# Tuning a nanobody against a bacterial glyoxalase-family protein

The target is a glyoxalase/bleomycin resistance protein/dioxygenase from Paenibacillaceae.

Target sequence: MNEQPQGQEASKPSSPIKSKIGSVFVPVKDIERARSWYCKVLGLNEADCEILFGHLCPLPMEGTGILLDMMPMWGGDKPGGPPSIETPAFMLMTGNLQGSFDYLKELGAEFVTEIENNHWFVVKDPDGNKLMICGERE

Starting nanobody, numbered sequentially rather than by an antibody scheme: EVQLVESGGGLVQPGRSLTLSCAASGFTINPYVMGWYRQAPGKQRELVAAISNSYTLYADSVKGRFTISRDNAKNSIYLQMNSLRPEDTALYYCAALQLVPGGVDLYWGQGTQVTVSS

Folding the sequences together gives this model.
């Protein structure tokens, strides 16, 4: 018969903001090109990825959502389009790291890194956003 | 009970003008992206115009001829359609978009018919 250890609970700050990410926005300059590329990379059907209001394309993800967006409020209405994600800001997960690397190579993706630490690598999407692909099991 | 009700459609001659209205109920339009879509027979639904507090967008085919506007006090949006052409003939839908966790919610009206012919 084991009792759980009893420890002091530290008080935490009170916040109305939940510790949960709803969706990540990915800024893109050409929404149709971006949709096509992400569907190939993530194995999604384009028919399930409607472009809405001329600038927004939700992707059917598990858990946290991805919204491809031309960002009309954040520079997308200006020449040159919205800024890209210049450093990886989130991880896309894979159960087969080498297989994912080889697949993206066959797709002609631009690689920023090789496989690092047998754990992750970084590619660019067509709009220059840096995406980390990360192995799940290690 | 979110509802979007379009009105103002009809039959008009080429070169004439028409104003569409969309009244929203069950929510306030202020924080939403609102828009007009249209669907011609045998065609896919296409965006015509979108409006938020910060921006407007227009399809290339209607730029300079159509103007979207909103009136928060009347909880409504409008589409002013000038210099109408036969290819503007379509069922026009009002739409509203809200961001939700994991994606978006999209609401549609029932549509109002616009027919441009001699």
């Amino acid at each position: 018969m084991n009792e759980q250890p009893q420890g002091q609970e530290a008080s935490k700050p009170s916040s109305p903001i939940k510790s949960k990410i709803g969706s990540v926005f990915v800024p893109v300059k050409d929404i149709e090109r971006a949709r096509s590329w992400y569907c190939k990379v993530l194995g999604l059907n384009e028919a399930d990825c409607e472009i809405l209001f001329g600038h927004l394309c939700p992707l059917p993800m598990e858990g946290t959502g991805i919204l491809l967006d031309m960002m009309p409020m954040w520079g997308g209405d200006k020449p040159g389009g919205p800024p890209s994600i210049e450093t990886p800001a989130f991880m896309l997960m894979t159960g087969n790291l080498q297989g994912s690397f080889d697949y993206l190579k066959e797709l002609g993706a631009e690689f920023v890194t090789e496989i690092e630490n047998n754990h992750w690598f970084v590619v660019k999407d067509p709009d220059g956003n840096k995406l980390m692909i990360c192995g799940e099991r290690e | 009970e979110v509802q979007l009700v379009e009105s103002g459609g009809g039959l008009v001659q080429p070169g004439r003008s028409l104003t569409l209205s969309c009244a929203a109920s069950g929510f306030t339009i202020n924080p939403y992206v609102m828009g007009w879509y249209r669907q011609a027979p045998g065609k896919q639904r296409e965006l015509v115009a979108a409006i938020s507090n910060s921006y407007t967008l227009y399809a290339d085919s209607v730029k300079g001829r159509f103007t979207i506007s909103r009136d928060n006090a009347k909880n409504s949006i409008y589409l002013q359609m000038n210099s109408l052409r036969p290819e503007d003939t379509a069922l026009y839908y009002c739409a509203a978009l809200q961001l939700v966790p994991g994606g978006v919610d999209l609401y549609w009206g029932q549509g109002t018919q616009v027919t441009v012919s001699s």

Every structure and binding outcome here is a computer prediction, not a measurement.

## 1. V33I and L99F

Do V33I in CDR1 and L99F in CDR3 do anything to binding at all?

Result: Yes, they strengthen predicted binding, and this design becomes the template for further swaps.

The binder's Ile33 rests against target Phe53, as valine did. At position 99, leucine reaches only target Phe25, while phenylalanine also meets Leu56 and Leu67. Fuller coverage of these hydrophobic strand residues may explain the gain, but neither swap can take the credit alone.

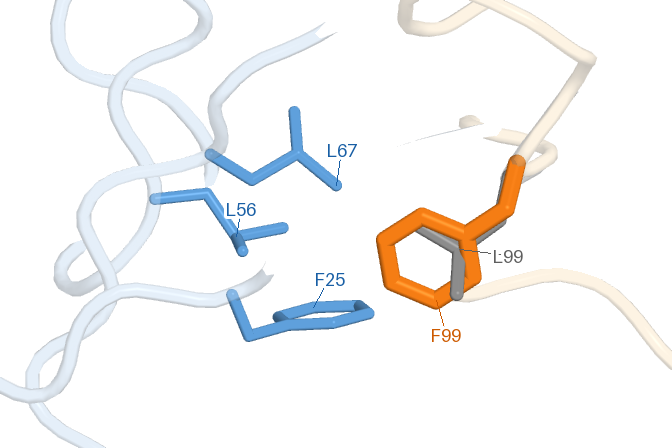
L99F beside target Phe25, Leu56 and Leu67, with the old side chain gray, the new one orange and the target's residues blue. Dashes in these pictures mark polar contacts in a single prediction; some don't hold up in repeat predictions, and the text doesn't count them.

## 2. F99I

Does F99I make this binder stickier to the target?

Result: No, it is predicted to be about equally sticky. The template keeps Phe99.

Isoleucine holds on to target Phe25 and Leu67 but gives up Leu56, and a backbone hydrogen bond to target Ser23 passes from binder Gly103 to Gly102. A greasy side chain apparently serves here even without a ring.

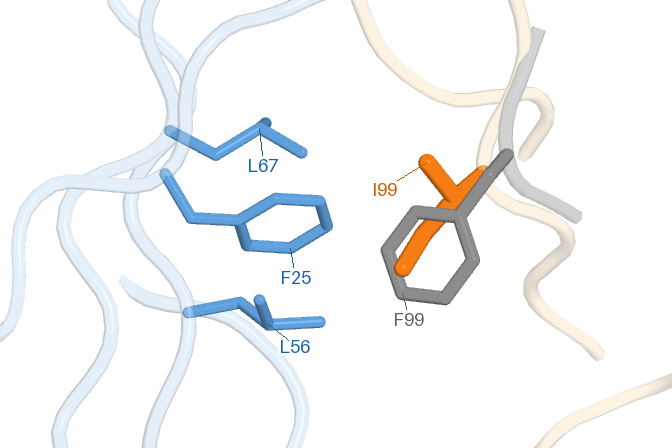
F99I with target Phe25, Leu56 and Leu67.

## 3. V104Y

After V104Y in CDR3, does the binder bind more or less avidly?

Result: Less avidly, the prediction suggests, so Val104 stays.

Tyrosine keeps valine's contact with target Pro58 and adds Leu52. However, binder Leu106 loses that same Leu52, and Gly103 loses its hydrogen bond to target Ser23. The larger ring seems to make room at its neighbors' expense.

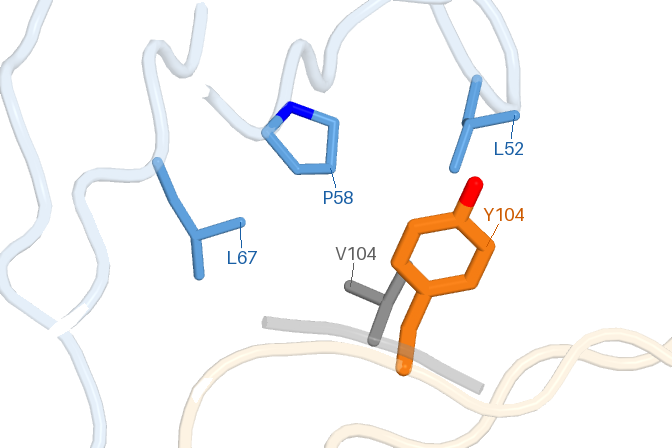
V104Y with target Leu52, Pro58 and Leu67.

## 4. A95F and G103A

Do A95F and G103A, both in CDR3, improve recognition of the target?

Result: No, predicted recognition worsens sharply, and both are dropped.

In the template, Ala95 touches target Phe53 and the Gly103 backbone bonds to target Ser23. This variant cannot be placed reliably on the target, so its contacts are unknown. A ring at 95 might crowd Phe53, though either swap could be responsible.

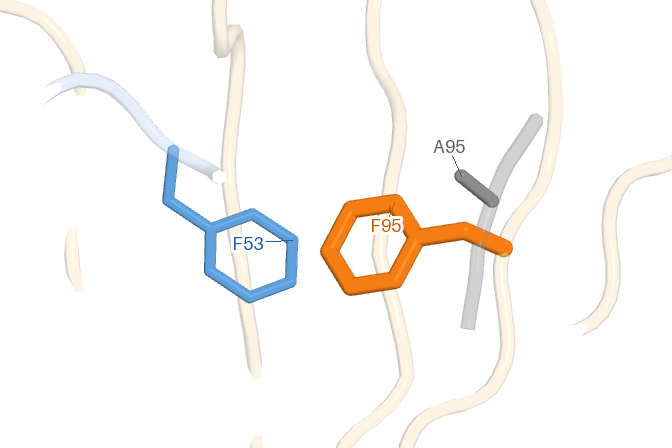
A95F with target Phe53.

## 5. P101E

Does P101E in CDR3 have any effect on binding?

Result: Yes, computed binding strengthens, and Glu101 joins the template.

Proline only grazes target Lys20 and Gly22. Glutamate lies against Lys20 and forms a salt bridge with it. Giving that positive loop residue a negative partner is the likely source of the gain.

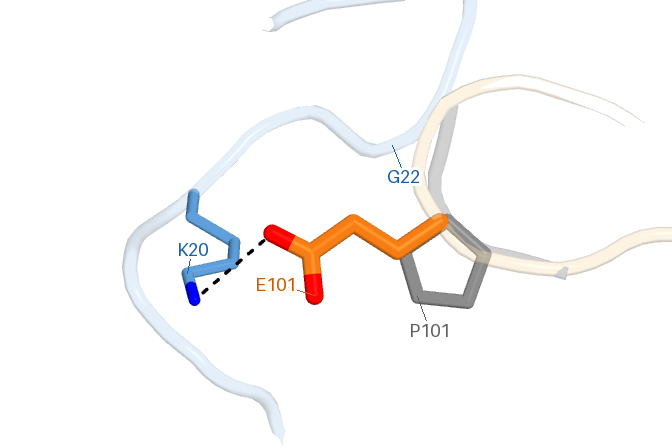
P101E with target Lys20 and Gly22.

## 6. L97Y and G102L

Do the CDR3 swaps L97Y and G102L make the binder stickier?

Result: No, it is predicted to be far less sticky. Neither is kept.

Tyr97 retains target Phe53 and Leu56 and hydrogen bonds to His55, but lets go of Leu52. Leu102 trades glycine's backbone bond with target Gly22 for contact with Thr64. The binder's Glu101 backbone replaces Gly103 in bonding to target Ser23, and binder Tyr55 no longer leans on target His55. The new hydrogen bonds apparently cannot repay these losses.

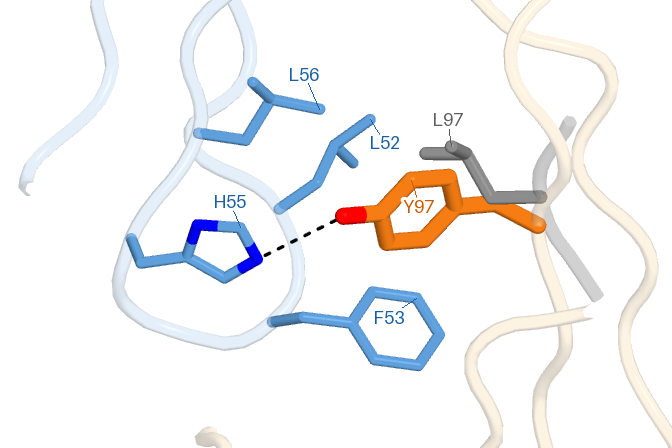
L97Y with target Leu52, Phe53, His55 and Leu56.

## 7. L97R

After L97R, does the binder hold the target more or less avidly?

Result: Much less avidly, as modelled. Leu97 stays.

Leucine touches target Leu52, Phe53 and Leu56, whereas arginine keeps only Phe53. Binder Tyr55 loses its packing against target His55, and Phe99 loses target Leu56, although binder Leu57 picks up target Gly54. A long, charged side chain probably fits poorly in this oily cluster.

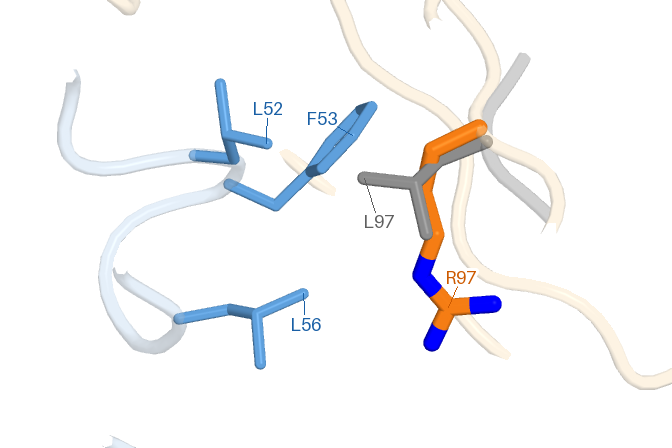
L97R with target Leu52, Phe53 and Leu56.

## 8. G102L

Does G102L on its own confer improved recognition?

Result: No, predicted recognition worsens, and the template keeps Gly102.

Again the backbone bond to target Gly22 gives way to contact with Thr64, while binder Glu101 gains backbone bonds to target Ser23. Glycine may allow a loop shape that leucine disfavors. The drop is smaller than in design 6, suggesting that L97Y does harm of its own there.

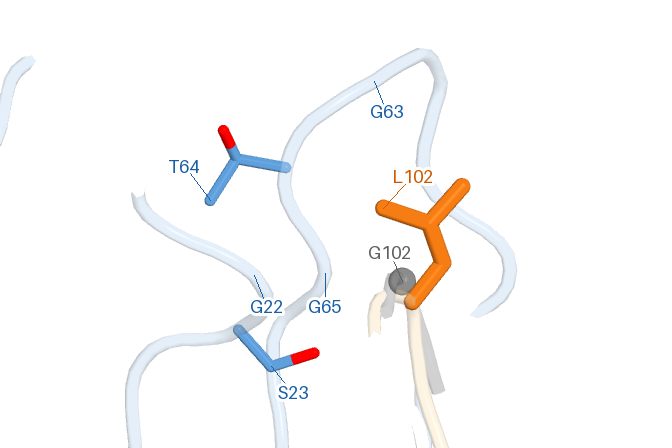
G102L with target Gly22, Ser23, Gly63, Thr64 and Gly65.

## 9. I33F

Does I33F in CDR1 change binding at all?

Result: Yes, it weakens predicted binding, so Ile33 remains.

Isoleucine sits against target Phe53, but phenylalanine meets target His55 and Met73 instead. Since valine also touches Phe53, a compact branched side chain looks better suited to holding that ring.

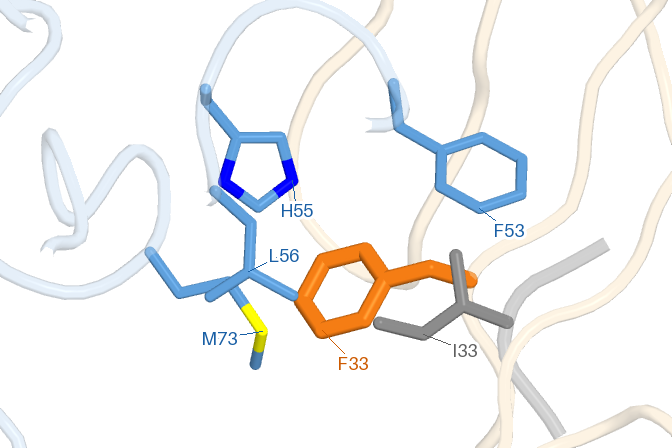
I33F with target Phe53, His55, Leu56 and Met73.

## 10. G35K and L106M

Is the binder stickier with G35K in CDR1 and L106M in CDR3?

Result: No, it is expected to be far less sticky. The template stands.

Binder Gly35 just brushes target Phe53, while Leu106 contacts target Leu52 and Phe53. The variant yields no trustworthy bound arrangement. Lysine may force bulk and charge next to Phe53, but its effect cannot be separated from methionine's.

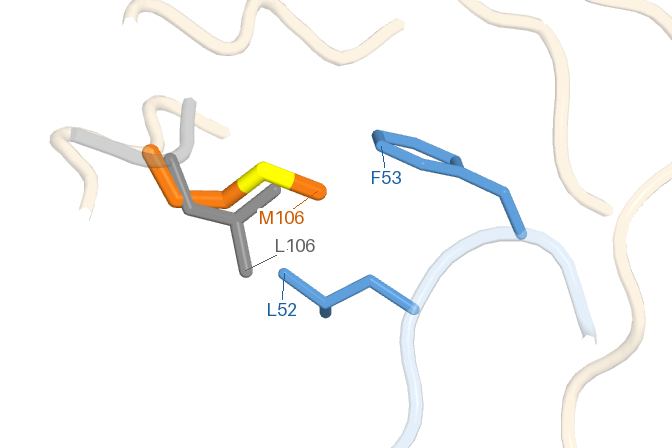
L106M with target Leu52 and Phe53.

## 11. Y55Q

After Y55Q in CDR2, is binding more or less avid?

Result: Far less avid, by prediction. Tyr55 is retained.

Tyrosine hydrogen bonds to target His55 and lies against both His55 and Pro72. Glutamine keeps Pro72 and bonds to its backbone but abandons His55, and binder Ser54 loses target Met73. Tyrosine's pairing of a broad ring with a polar tip seems to suit the histidine.

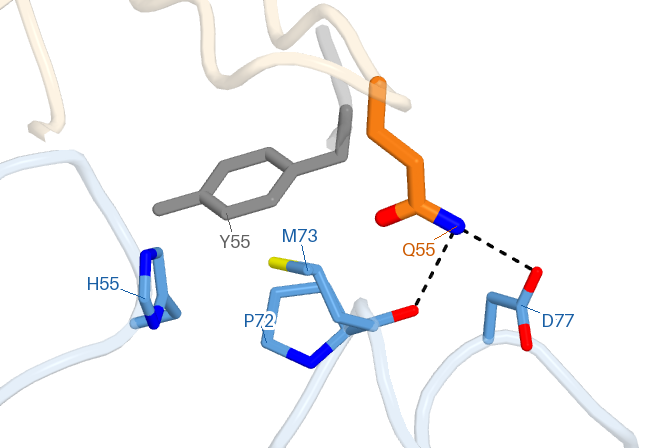
Y55Q with target His55, Pro72, Met73 and Asp77.

## 12. G35D and F99Y

Do G35D and F99Y improve recognition of the target?

Result: No, computed recognition is much worse, and both are discarded.

The complex is too uncertain to read contacts from. Aspartate could put a charge beside target Phe53, and tyrosine a hydroxyl among target Phe25, Leu56 and Leu67. Both designs that place a charge at binder position 35 fare badly, but each carries a second swap.

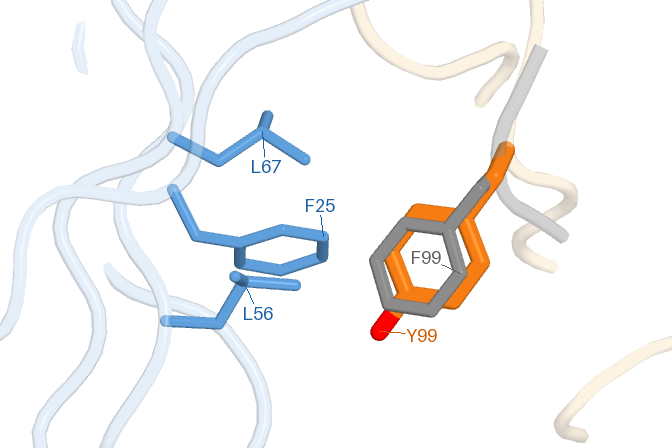
F99Y with target Phe25, Leu56 and Leu67.

## 13. S52G

Does S52G in CDR2 do anything to binding?

Result: Yes, it strengthens modelled binding, and Gly52 enters the template.

Neither serine nor glycine makes lasting contact with the target, and binder Ser54 loses its touch on target Met73. The contacts do not explain this gain.

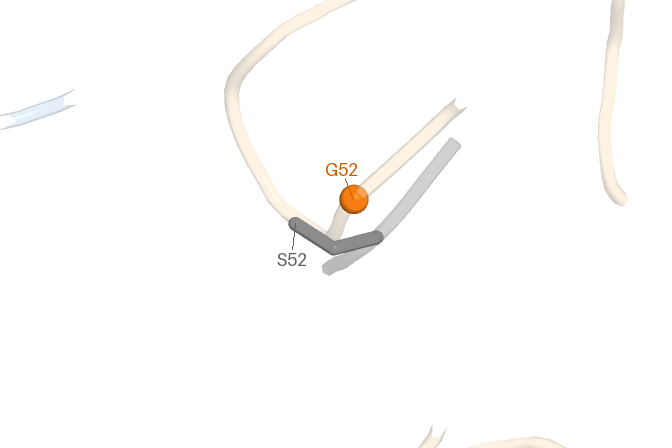
S52G, with no target residue close enough to draw.

## 14. Q98T

Does Q98T in CDR3 make the binder stickier?

Result: No, predicted stickiness is about the same. Gln98 stays.

Although it lies between the binder's Leu97 and Phe99, this position has no steady hold on the target with either side chain, which may be why it tolerates the swap.

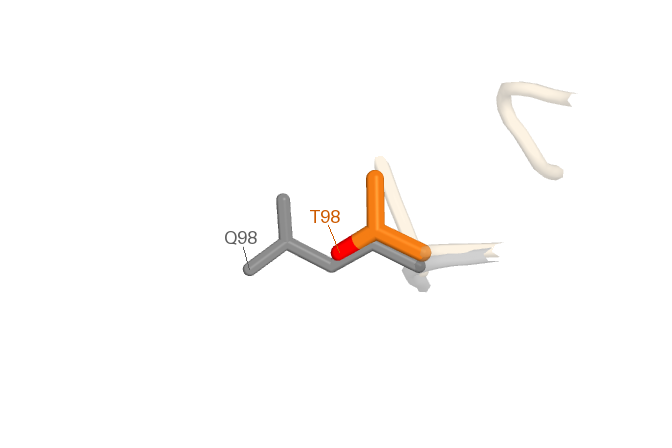
Q98T, with no target residue near enough to show.

## 15. N30S

After N30S in CDR1, does the binder bind more or less avidly?

Result: Apparently neither; predicted binding looks unchanged, and Asn30 remains.

Neither asparagine nor serine engages the target consistently, so this exchange of small polar residues probably has little to alter.

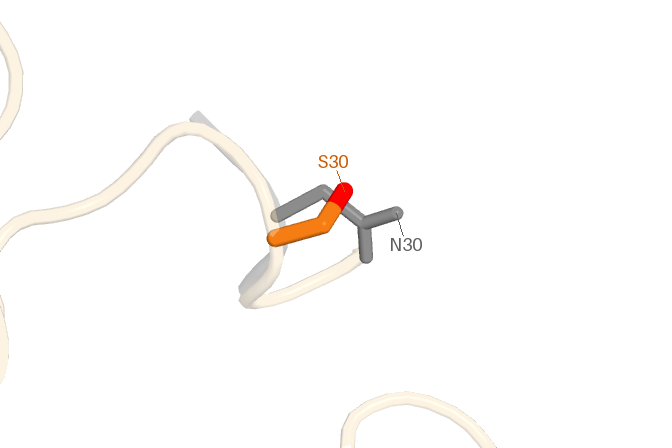
N30S, with no target residue within drawing range.

## 16. F99H

Does F99H confer improved recognition?

Result: No, modelled recognition worsens. Phe99 is kept.

Histidine still touches target Phe25 and Leu56 but loses Leu67. Isoleucine also covers less of this patch than phenylalanine, with no clear penalty, so histidine's polarity is a plausible cause.

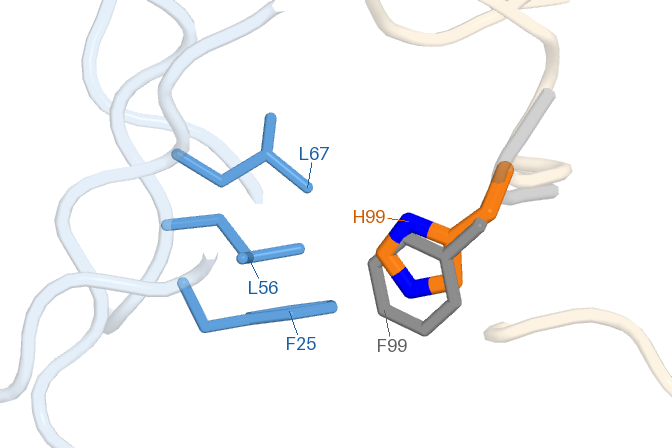
F99H with target Phe25, Leu56 and Leu67.

## 17. L106F

Does L106F affect binding at all?

Result: Yes, it weakens predicted binding, and Leu106 stays.

Both side chains contact target Leu52 and Phe53, so the contacts leave the loss unexplained. The rigid ring may simply fit less comfortably.

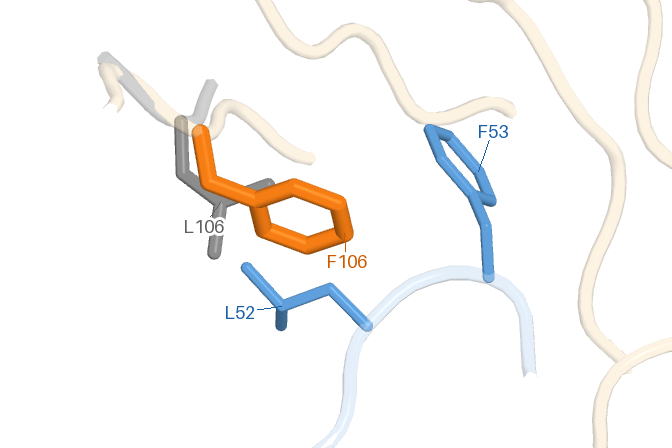
L106F with target Leu52 and Phe53.

## The best design

The final template carries V33I, S52G, L99F and P101E. It is predicted to bind far better than the starting nanobody, with a confidently modelled interface.

Final sequence: EVQLVESGGGLVQPGRSLTLSCAASGFTINPYIMGWYRQAPGKQRELVAAIGNSYTLYADSVKGRFTISRDNAKNSIYLQMNSLRPEDTALYYCAALQFVEGGVDLYWGQGTQVTVSS

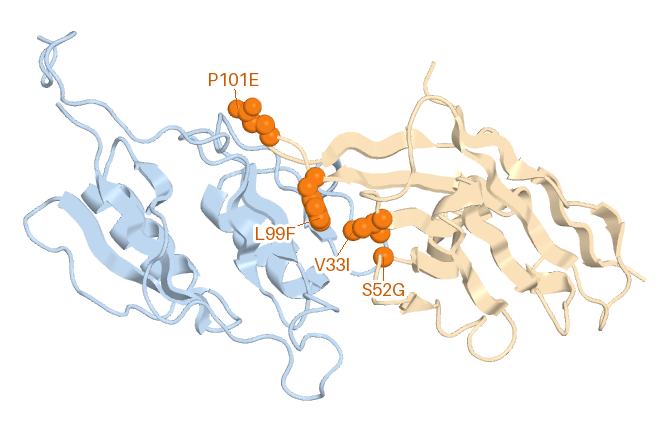
The final complex, with the target pale blue, the binder pale orange and the side chains that differ from the start as orange spheres.

## What this target wants

The predictions favor a snug hydrophobic pocket around target Phe53, built from binder Ile33, Tyr37, Leu47, Ala50, Ala95, Leu97 and Leu106, with Tyr37 also hydrogen bonding to the Phe53 backbone.

Beyond that pocket, they favor binder Tyr55 against target His55, and a nonpolar residue at 99, phenylalanine or isoleucine, on target Phe25 and Leu67. Binder Glu101 pairs with target Lys20, Gly102 and Gly103 offer backbone bonds to target Gly22 and Ser23, and the compact Val104 covers target Pro58. Glycine is also favored at binder position 52, for unclear reasons.

The predictions argue against larger rings or charges around target Phe53, polar residues at binder position 99, and bulk at 102 or 104. Here, a new contact seldom pays when it displaces an existing one.